The target is a PH domain-containing protein from Sodaliphilus pleomorphus: MAYEFTASRVSGDGNAVFPDKLIITDEFVIYRKSRVIGYKETKIRLSSVGSVSVRQHLLFADIIIESKGGNVIVARGFSRGEAREIADLLEE

The starting binder is a 125-residue nanobody: DVQLVESGGGLVQAGGSLRLSCAASGFTFSSSIMYWGRQAPGKGREWVSGILGSSGVAAYASSVKGRFTISRDNAKNTLYLQMNNLKPEDTALYYCAKRLKKGRSVFPSLDNDYWGQGTQVTVSS

Folding the sequences together gives this model.
């Protein structure tokens, strides 16, 4: 059971054909970065999220999620509206 | 005051379809995260589906994914659940709920959120 947000652009890993995804469950934030073959996931427990910020660009926004242990997700290529909703889901 | 009124339940044969509605008032519907939950006889309440306010991104319990579709009409302050390929195990009282933000819980318990009176769905085999 998860909200799944799909980035609006192709991954920067060469010939990747699938978009990056940010997946939010009741336990984890999962950033799935597409690669040429398969994907790379970064997981942060919701209880371990320290900060969430939104960096807006002209057409898109980045979501920066920092864990209390210093791990960082930088999720790029989302609409500004989506980025604000993602931040709202993750803020206390 | 928040009001949520569910409708559209009924008796349907397995494999059939129903569309539930939830009329909402007393809050800003268009910015609120909304949920459908259900309670089967002899079981606790369970989360079924949720939908974000502006983006419309939806989430589903694994038991209903691919069969149920949540949607909303922000102009009519109405939440919907399209239920296709219904099974006897879908028999339950279905509740509409408004998300109440309590910390970082993404899918809060229906027992702690504001919810309506429910609408009965009965699926016969």
């Amino acid at each position: 059971m998860a909200y799944e947000f799909t980035a609006s652009r192709v991954s920067g890993d060469g010939n990747a054909v699938f978009p990056d995804k940010l997946i939010i469950t009741d336990e984890f934030v999962i950033y799935r970065k597409s690669r040429v073959i398969g994907y790379k996931e970064t997981k942060i427990r919701l209880s371990s999220v320290g900060s969430v910020s939104v960096r807006q660009h002209l057409l898109f926004a980045d979501i920066i999620i920092e864990s209390k242990g210093g791990n960082v997700i930088v999720a790029r290529g989302f609409s500004r509206g989506e980025a604000r909703e993602i931040a709202d889901l993750l803020e206390e | 005051d928040v009001q949520l009124v569910e409708s559209g339940g009924g008796l349907v044969q397995a494999g059939g379809s129903l569309r539930l509605s939830c009329a909402a008032s007393g809050f800003t519907f268009s910015s609120s995260i909304m949920y459908w939950g259900r309670q089967a006889p002899g079981k606790g309440r369970e989360w079924v589906s949720g939908i974000l306010g502006s983006s419309g991104v939806a989430a589903y319990a694994s038991s209903v994914k691919g069969r149920f579709t949540i949607s909303r009409d922000n102009a009519k302050n109405t939440l919907y659940l399209q239920m296709n390929n219904l099974k006897p195990e879908d028999t339950a009282l279905y509740y509409c709920a408004k998300r109440l933000k309590k910390g970082r819980s993404v899918f809060p318990s229906l027992d702690n959120d504001y919810w309506g009176q429910g609408t009965q769905v009965t699926v016969s085999s």

The target site combines an N-terminal stretch (Met1 to Phe5), a strand and loop (Ile24 to Asp26), and a helix bearing acidic Glu85 and Asp88 beside hydrophobic Leu89. All structures and binding outcomes here are computed, so they are plausible estimates rather than measurements. Each candidate makes substitutions in the baseline, the best binder so far.

Q: Binder Leu52, in CDR2, rests against target Tyr3, Phe5, Glu85 and Leu89, while binder Ser54 hydrogen-bonds to Glu85. Does changing leucine 52 to aspartate and serine 54 to glycine outperform the baseline?

A: No, it is predicted to underperform badly, with no reliable binding pose. Burying a charge near Glu85 is a likely cost, though the two substitutions cannot be judged separately.

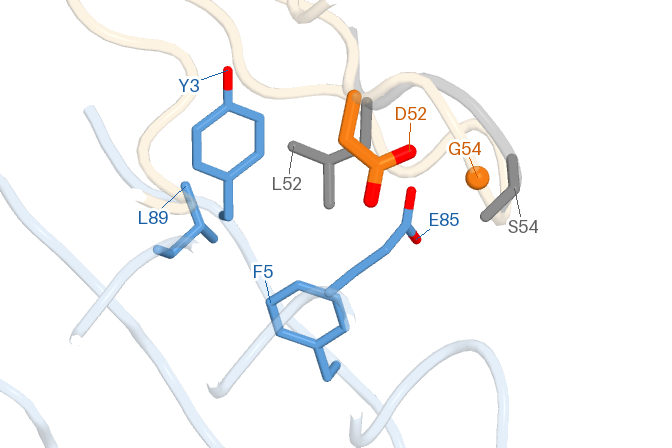
Leucine 52 to aspartate and serine 54 to glycine are overlaid on the earlier pose, with old side chains gray, new ones orange, and target Tyr3, Phe5, Glu85 and Leu89 blue. Dashes in these pictures mark polar contacts in a single prediction; the text follows the consensus of the predictions, so the two can differ.

Q: Binder Gly50, in CDR2, only grazes target Tyr3. Would skipping glycine 50 to leucine mean missing a better binder?

A: No, predicted binding declines. Leu50 lies against Tyr3, but binder Leu52 loses target Leu89 and binder Ala59 loses target Ala2. The added bulk may displace its neighbours.

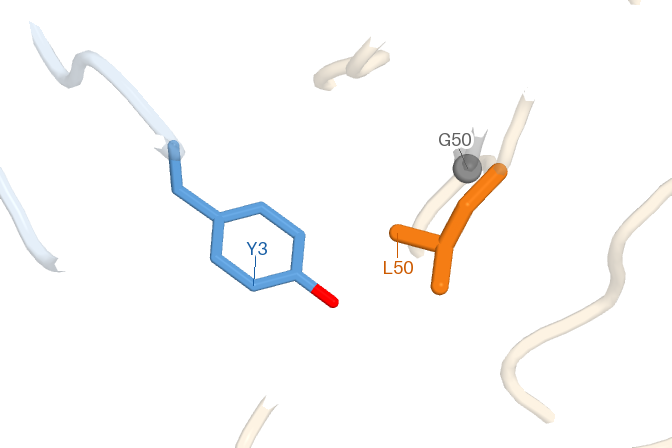
Glycine 50 to leucine is shown beside target Tyr3.

Q: Binder Gly50 skims target Tyr3, and binder Leu52 meets target Tyr3, Phe5, Glu85 and Leu89. Can a candidate changing glycine 50 to alanine and leucine 52 to tyrosine out-bind the baseline?

A: No, it is predicted to fall far short. No dependable pose emerges. Both residues grow, so either could crowd the interface.

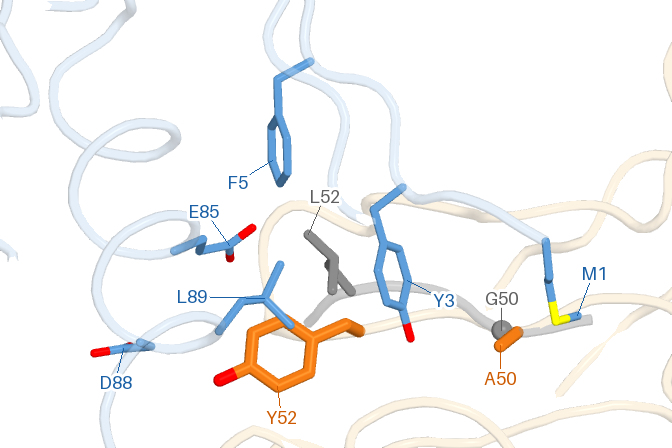
Glycine 50 to alanine and leucine 52 to tyrosine appear with target Tyr3, Phe5, Glu85 and Leu89.

Q: Binder Ser54 hydrogen-bonds to target Glu85 through both backbone and side chain. Claim: serine 54 to isoleucine makes a better binder. Agree or disagree?

A: Agree, modelled binding improves, and this becomes the baseline. Ile54 keeps the backbone bond and leans on target Gly81 and Glu85, while binder Ser55 gains contact with target Glu82. Covering the helix surface apparently outweighs losing the hydroxyl.

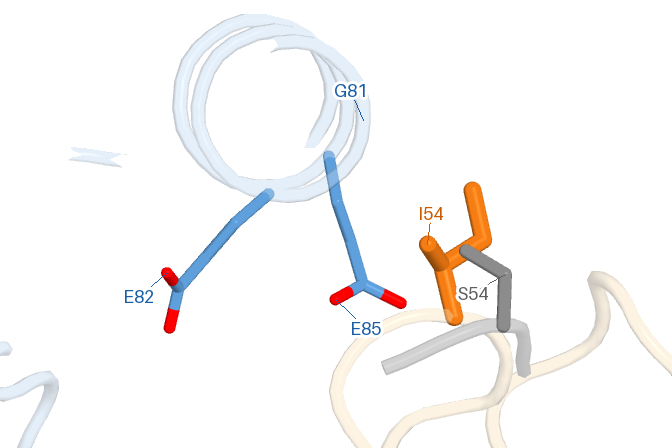
Serine 54 to isoleucine is shown with target Gly81, Glu82 and Glu85.

Q: In the binder's CDR2, Leu52 contacts target Tyr3, Phe5, Glu85 and Leu89, and Ala59 also contacts Tyr3. Would changing leucine 52 to isoleucine and alanine 59 to lysine outcompete the baseline?

A: No, it is expected to lose heavily, and its placement is uncertain. Altered branching at 52 or a long, charged chain at 59 could be responsible.

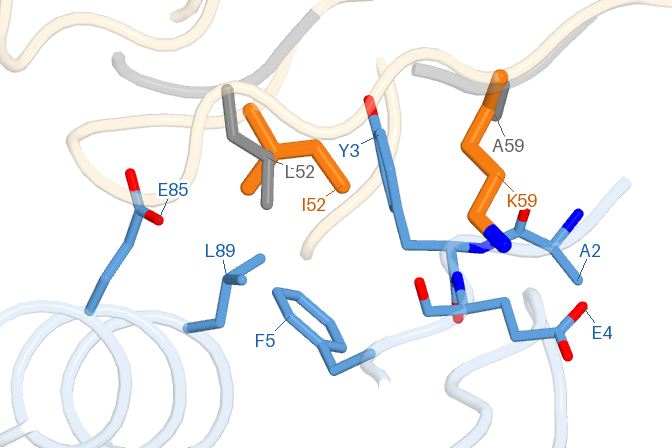
Leucine 52 to isoleucine and alanine 59 to lysine are overlaid on the earlier pose near target Tyr3, Phe5, Glu85 and Leu89.

Q: Binder Phe107, in CDR3, spans target Met1, Ala2, Tyr3, Thr25 and Asp26. True or false: phenylalanine 107 to leucine would boost affinity.

A: False; predicted affinity stays about level, and Phe107 is retained. Leu107 keeps Met1 and Asp26, while binder Val106 shifts toward them from target Tyr3 and Ile24. That adjustment may compensate for the missing ring.

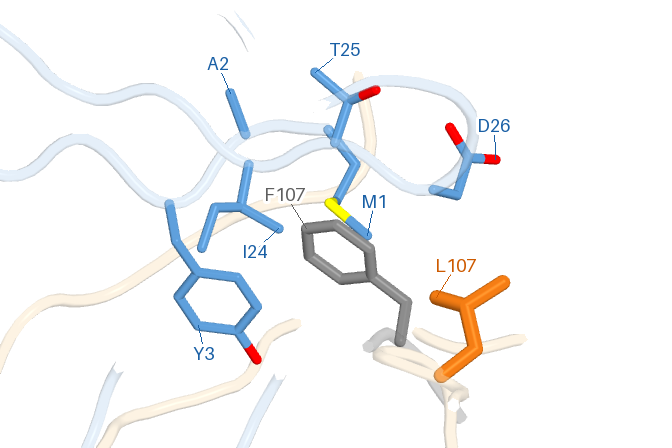
Phenylalanine 107 to leucine appears with target Met1 to Tyr3 and Ile24 to Asp26.

Q: Binder Ala59 sits against target Tyr3. Does the alanine 59 to leucine candidate outperform the baseline?

A: No, it underperforms in the prediction. Leu59 reaches target Ala2 as well as Tyr3, but binder Val57 loses its hold on Tyr3. A small residue here may let its neighbours settle better.

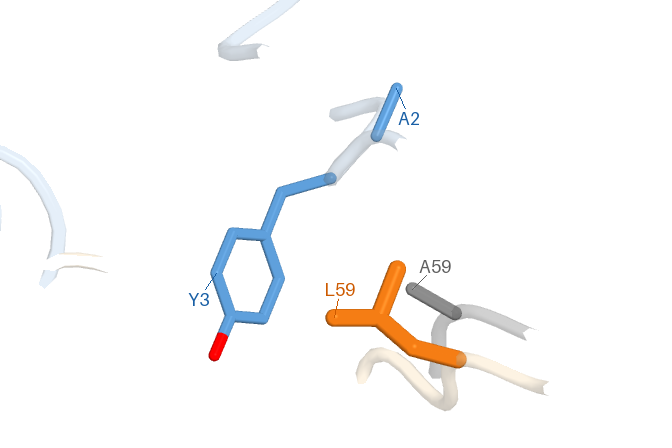
Alanine 59 to leucine is shown beside target Ala2 and Tyr3.

Q: Binder Ser55, in CDR2, touches target Glu82 and hydrogen-bonds to target Glu85 through backbone and side chain. Would leaving out serine 55 to aspartate mean missing a better binder?

A: No, computed binding declines sharply, leaving no trustworthy pose. Aspartate probably replaces a hydrogen-bond donor with a charge that both glutamates repel.

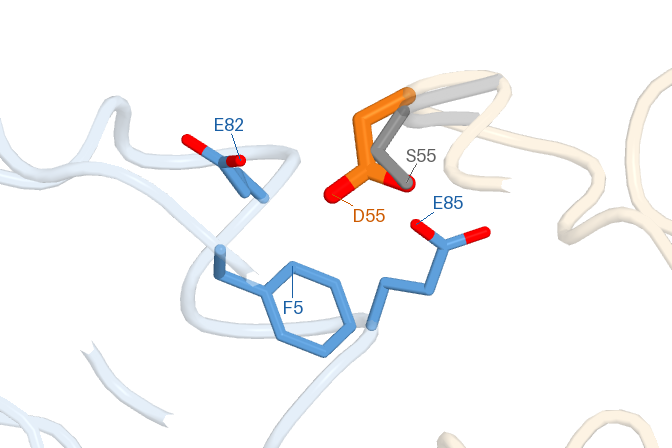
Serine 55 to aspartate is overlaid on the earlier pose near target Phe5, Glu82 and Glu85.

Q: Binder Arg104, in CDR3, bonds to the backbone of target Val49 and Leu90 and forms a salt bridge with target Glu92. Binder Leu52 lies among target Tyr3, Phe5, Glu85 and Leu89. Can changing leucine 52 to lysine and arginine 104 to leucine beat the baseline?

A: No, predicted binding falls far short, with no convincing pose. The pair puts charge in a largely hydrophobic patch and removes the salt-bridging group, and either might explain the loss.

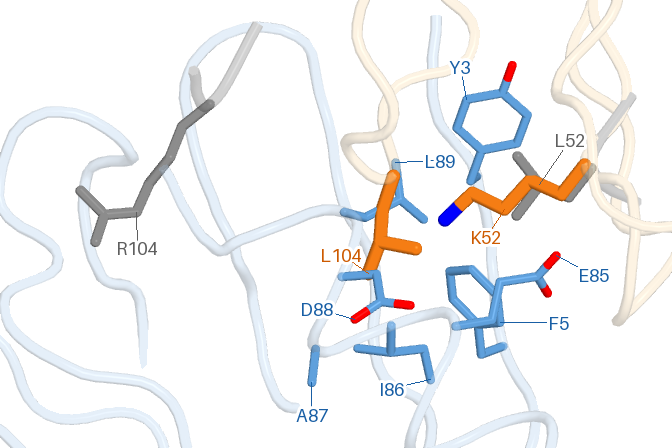
Leucine 52 to lysine and arginine 104 to leucine are overlaid on the earlier pose with target Tyr3, Phe5 and Glu85 to Leu89.

Q: Binder Ile54 covers target Gly81 and Glu85. Claim: isoleucine 54 to lysine makes a better binder. Agree or disagree?

A: Disagree; it is predicted to bind worse. Lys54 keeps only the backbone bond to Glu85, and binder Ser55 loses target Glu82. Despite the nearby acids, no salt bridge appears, suggesting that this position benefits more from packing than from charge.

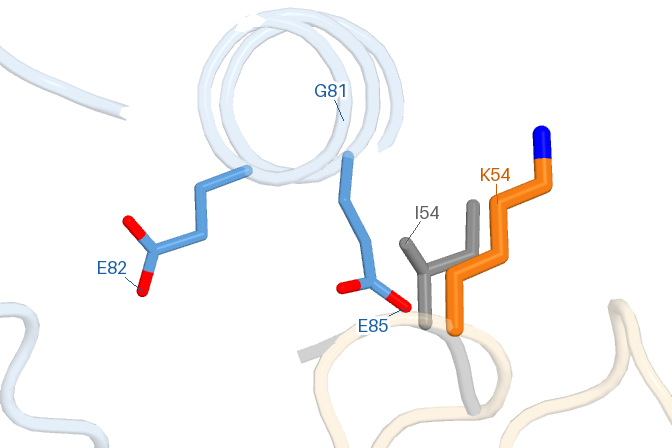
Isoleucine 54 to lysine appears with target Gly81, Glu82 and Glu85.

Q: Binder Phe107 touches target Met1 to Tyr3, Thr25 and Asp26. Would the phenylalanine 107 to tyrosine candidate outcompete the baseline?

A: No, it is expected to lose. Tyr107 keeps Met1 and Asp26 and hydrogen-bonds to the latter, but gives up the other contacts, while binder Val106 loses target Ile24. Accommodating the hydroxyl may cost more than the bond returns.

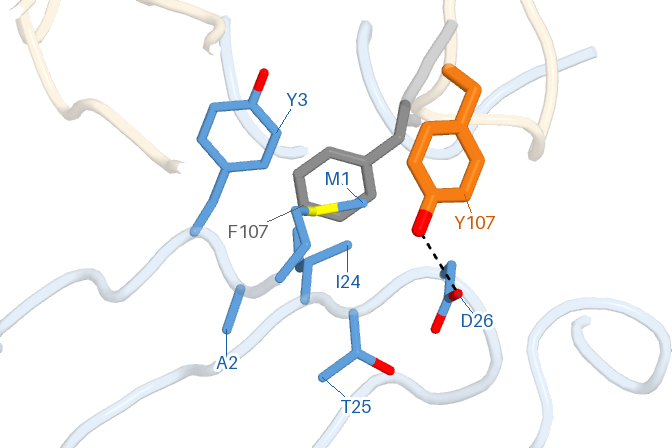
Phenylalanine 107 to tyrosine is shown with target Met1 to Tyr3 and Ile24 to Asp26.

Q: Binder Ile51, in CDR2, scarcely reaches target Tyr3, and binder Pro108, in CDR3, makes no lasting target contact. True or false: isoleucine 51 to tyrosine with proline 108 to alanine would boost affinity.

A: True, predicted affinity rises, and both substitutions join the baseline. Tyr51 and Ala108 remain just as peripheral, so contacts do not explain the gain, and neither can be credited alone.

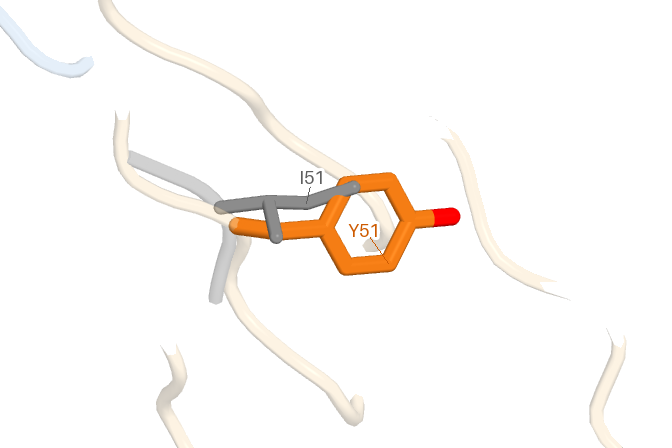
Isoleucine 51 to tyrosine is shown with no target residue near enough to draw.

Q: Binder Val106, in CDR3, nestles against target Tyr3 and Ile24. Does valine 106 to threonine outperform the baseline?

A: No, it is modelled to underperform. Thr106 holds no stable target contact. Since the two residues have similar shapes, the likely problem is a hydroxyl facing a hydrophobic surface.

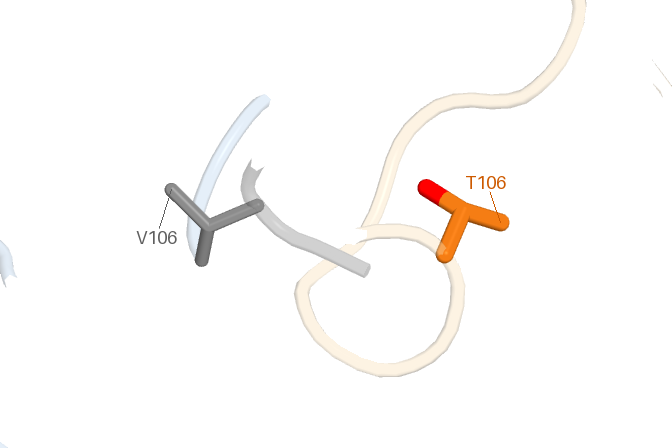
Valine 106 to threonine is shown with the old binder overlaid on the new pose and no target residue near enough to draw.

Q: Binder Gly50 brushes target Tyr3, while binder Val106 contacts target Tyr3 and Ile24. Would passing over glycine 50 to methionine with valine 106 to tyrosine mean missing a better binder?

A: No, predicted binding drops steeply, and the binder cannot be placed reliably. Either larger side chain, or both, may overcrowd the space around Tyr3.

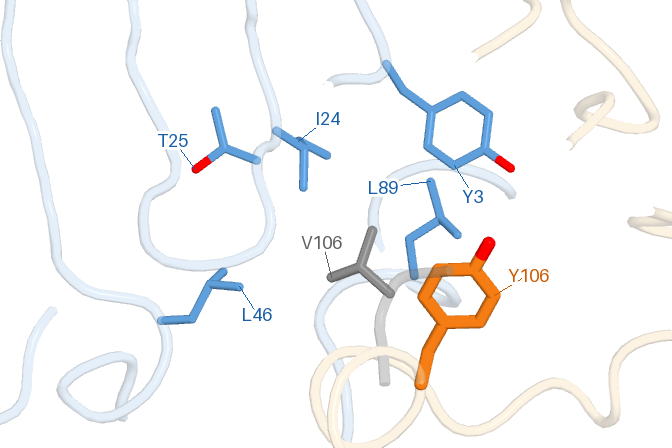
Valine 106 to tyrosine is overlaid on the earlier pose near target Tyr3, Ile24, Leu46 and Leu89.

Q: Binder Ile33, in CDR1, touches target Leu89. Can the isoleucine 33 to tryptophan candidate out-bind the baseline?

A: Yes, it is predicted to, and it becomes the baseline. Trp33 lies along target Glu85, Asp88 and Leu89 and hydrogen-bonds to Glu85. Its broad ring and NH donor seem suited to this partly hydrophobic, partly acidic helix. Binder Val57 and Arg104 also gain contact with target Glu4 and Glu91, respectively.

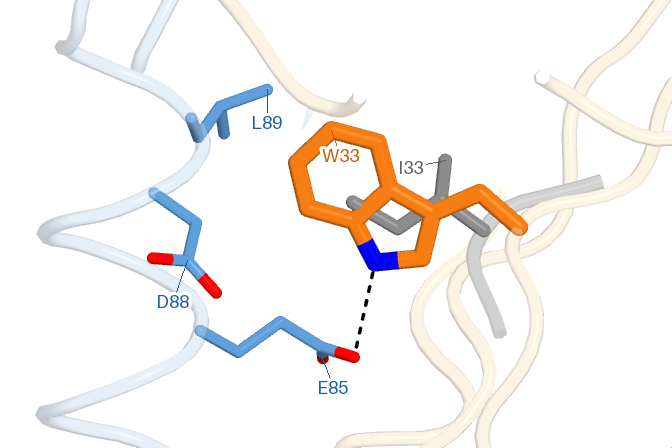
Isoleucine 33 to tryptophan appears with target Glu85, Asp88 and Leu89.

Q: Binder Phe107 still bridges target Met1 to Tyr3, Thr25 and Asp26. True or false: phenylalanine 107 to isoleucine would boost affinity.

A: False; computed affinity goes down. Ile107 contacts target Met1, Tyr3 and Leu89, while binder Val106 loses the latter two. Unlike leucine, isoleucine leaves Asp26, perhaps because branching near the backbone repositions the loop.

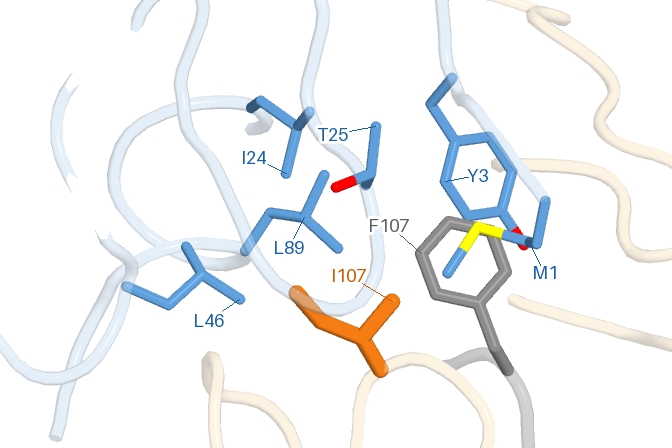
Phenylalanine 107 to isoleucine is shown near target Met1, Tyr3 and Leu89, with the old binder overlaid on the new pose.

The best design carries Trp33, Tyr51, Ile54 and Ala108. It is predicted to bind far better than the start, with moderate confidence in its modelled interface.

Its sequence is: DVQLVESGGGLVQAGGSLRLSCAASGFTFSSSWMYWGRQAPGKGREWVSGYLGISGVAAYASSVKGRFTISRDNAKNTLYLQMNNLKPEDTALYYCAKRLKKGRSVFASLDNDYWGQGTQVTVSS

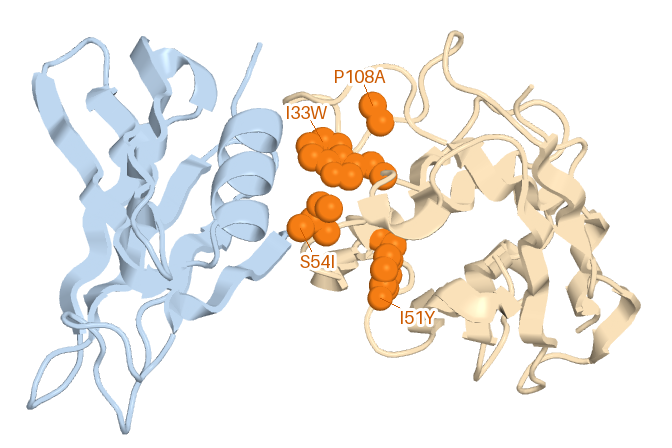
The final complex shows the target in pale blue and the binder in pale orange, with side chains that differ from the start as orange spheres.

Along the target helix, the predictions favor packing combined with hydrogen bonds to Glu85. The binder supplies these through tryptophan at 33, hydrophobic isoleucine at 54, a small donor at 55 and the backbone of residues 53 to 55. Binder Leu52 covers target Tyr3 and Phe5, and binder Arg104 pairs with target Glu92. Both look worth keeping, although each is only ever replaced alongside another substitution.

Around target Met1 and Tyr3, the predictions favor a close, nonpolar fit from the binder: small residues at 50 and 59, valine at 106, and phenylalanine or leucine at 107. They argue against bulk at 50 or 59, lysine at 54, negative charge at 55, polar threonine at 106, and tyrosine or isoleucine at 107.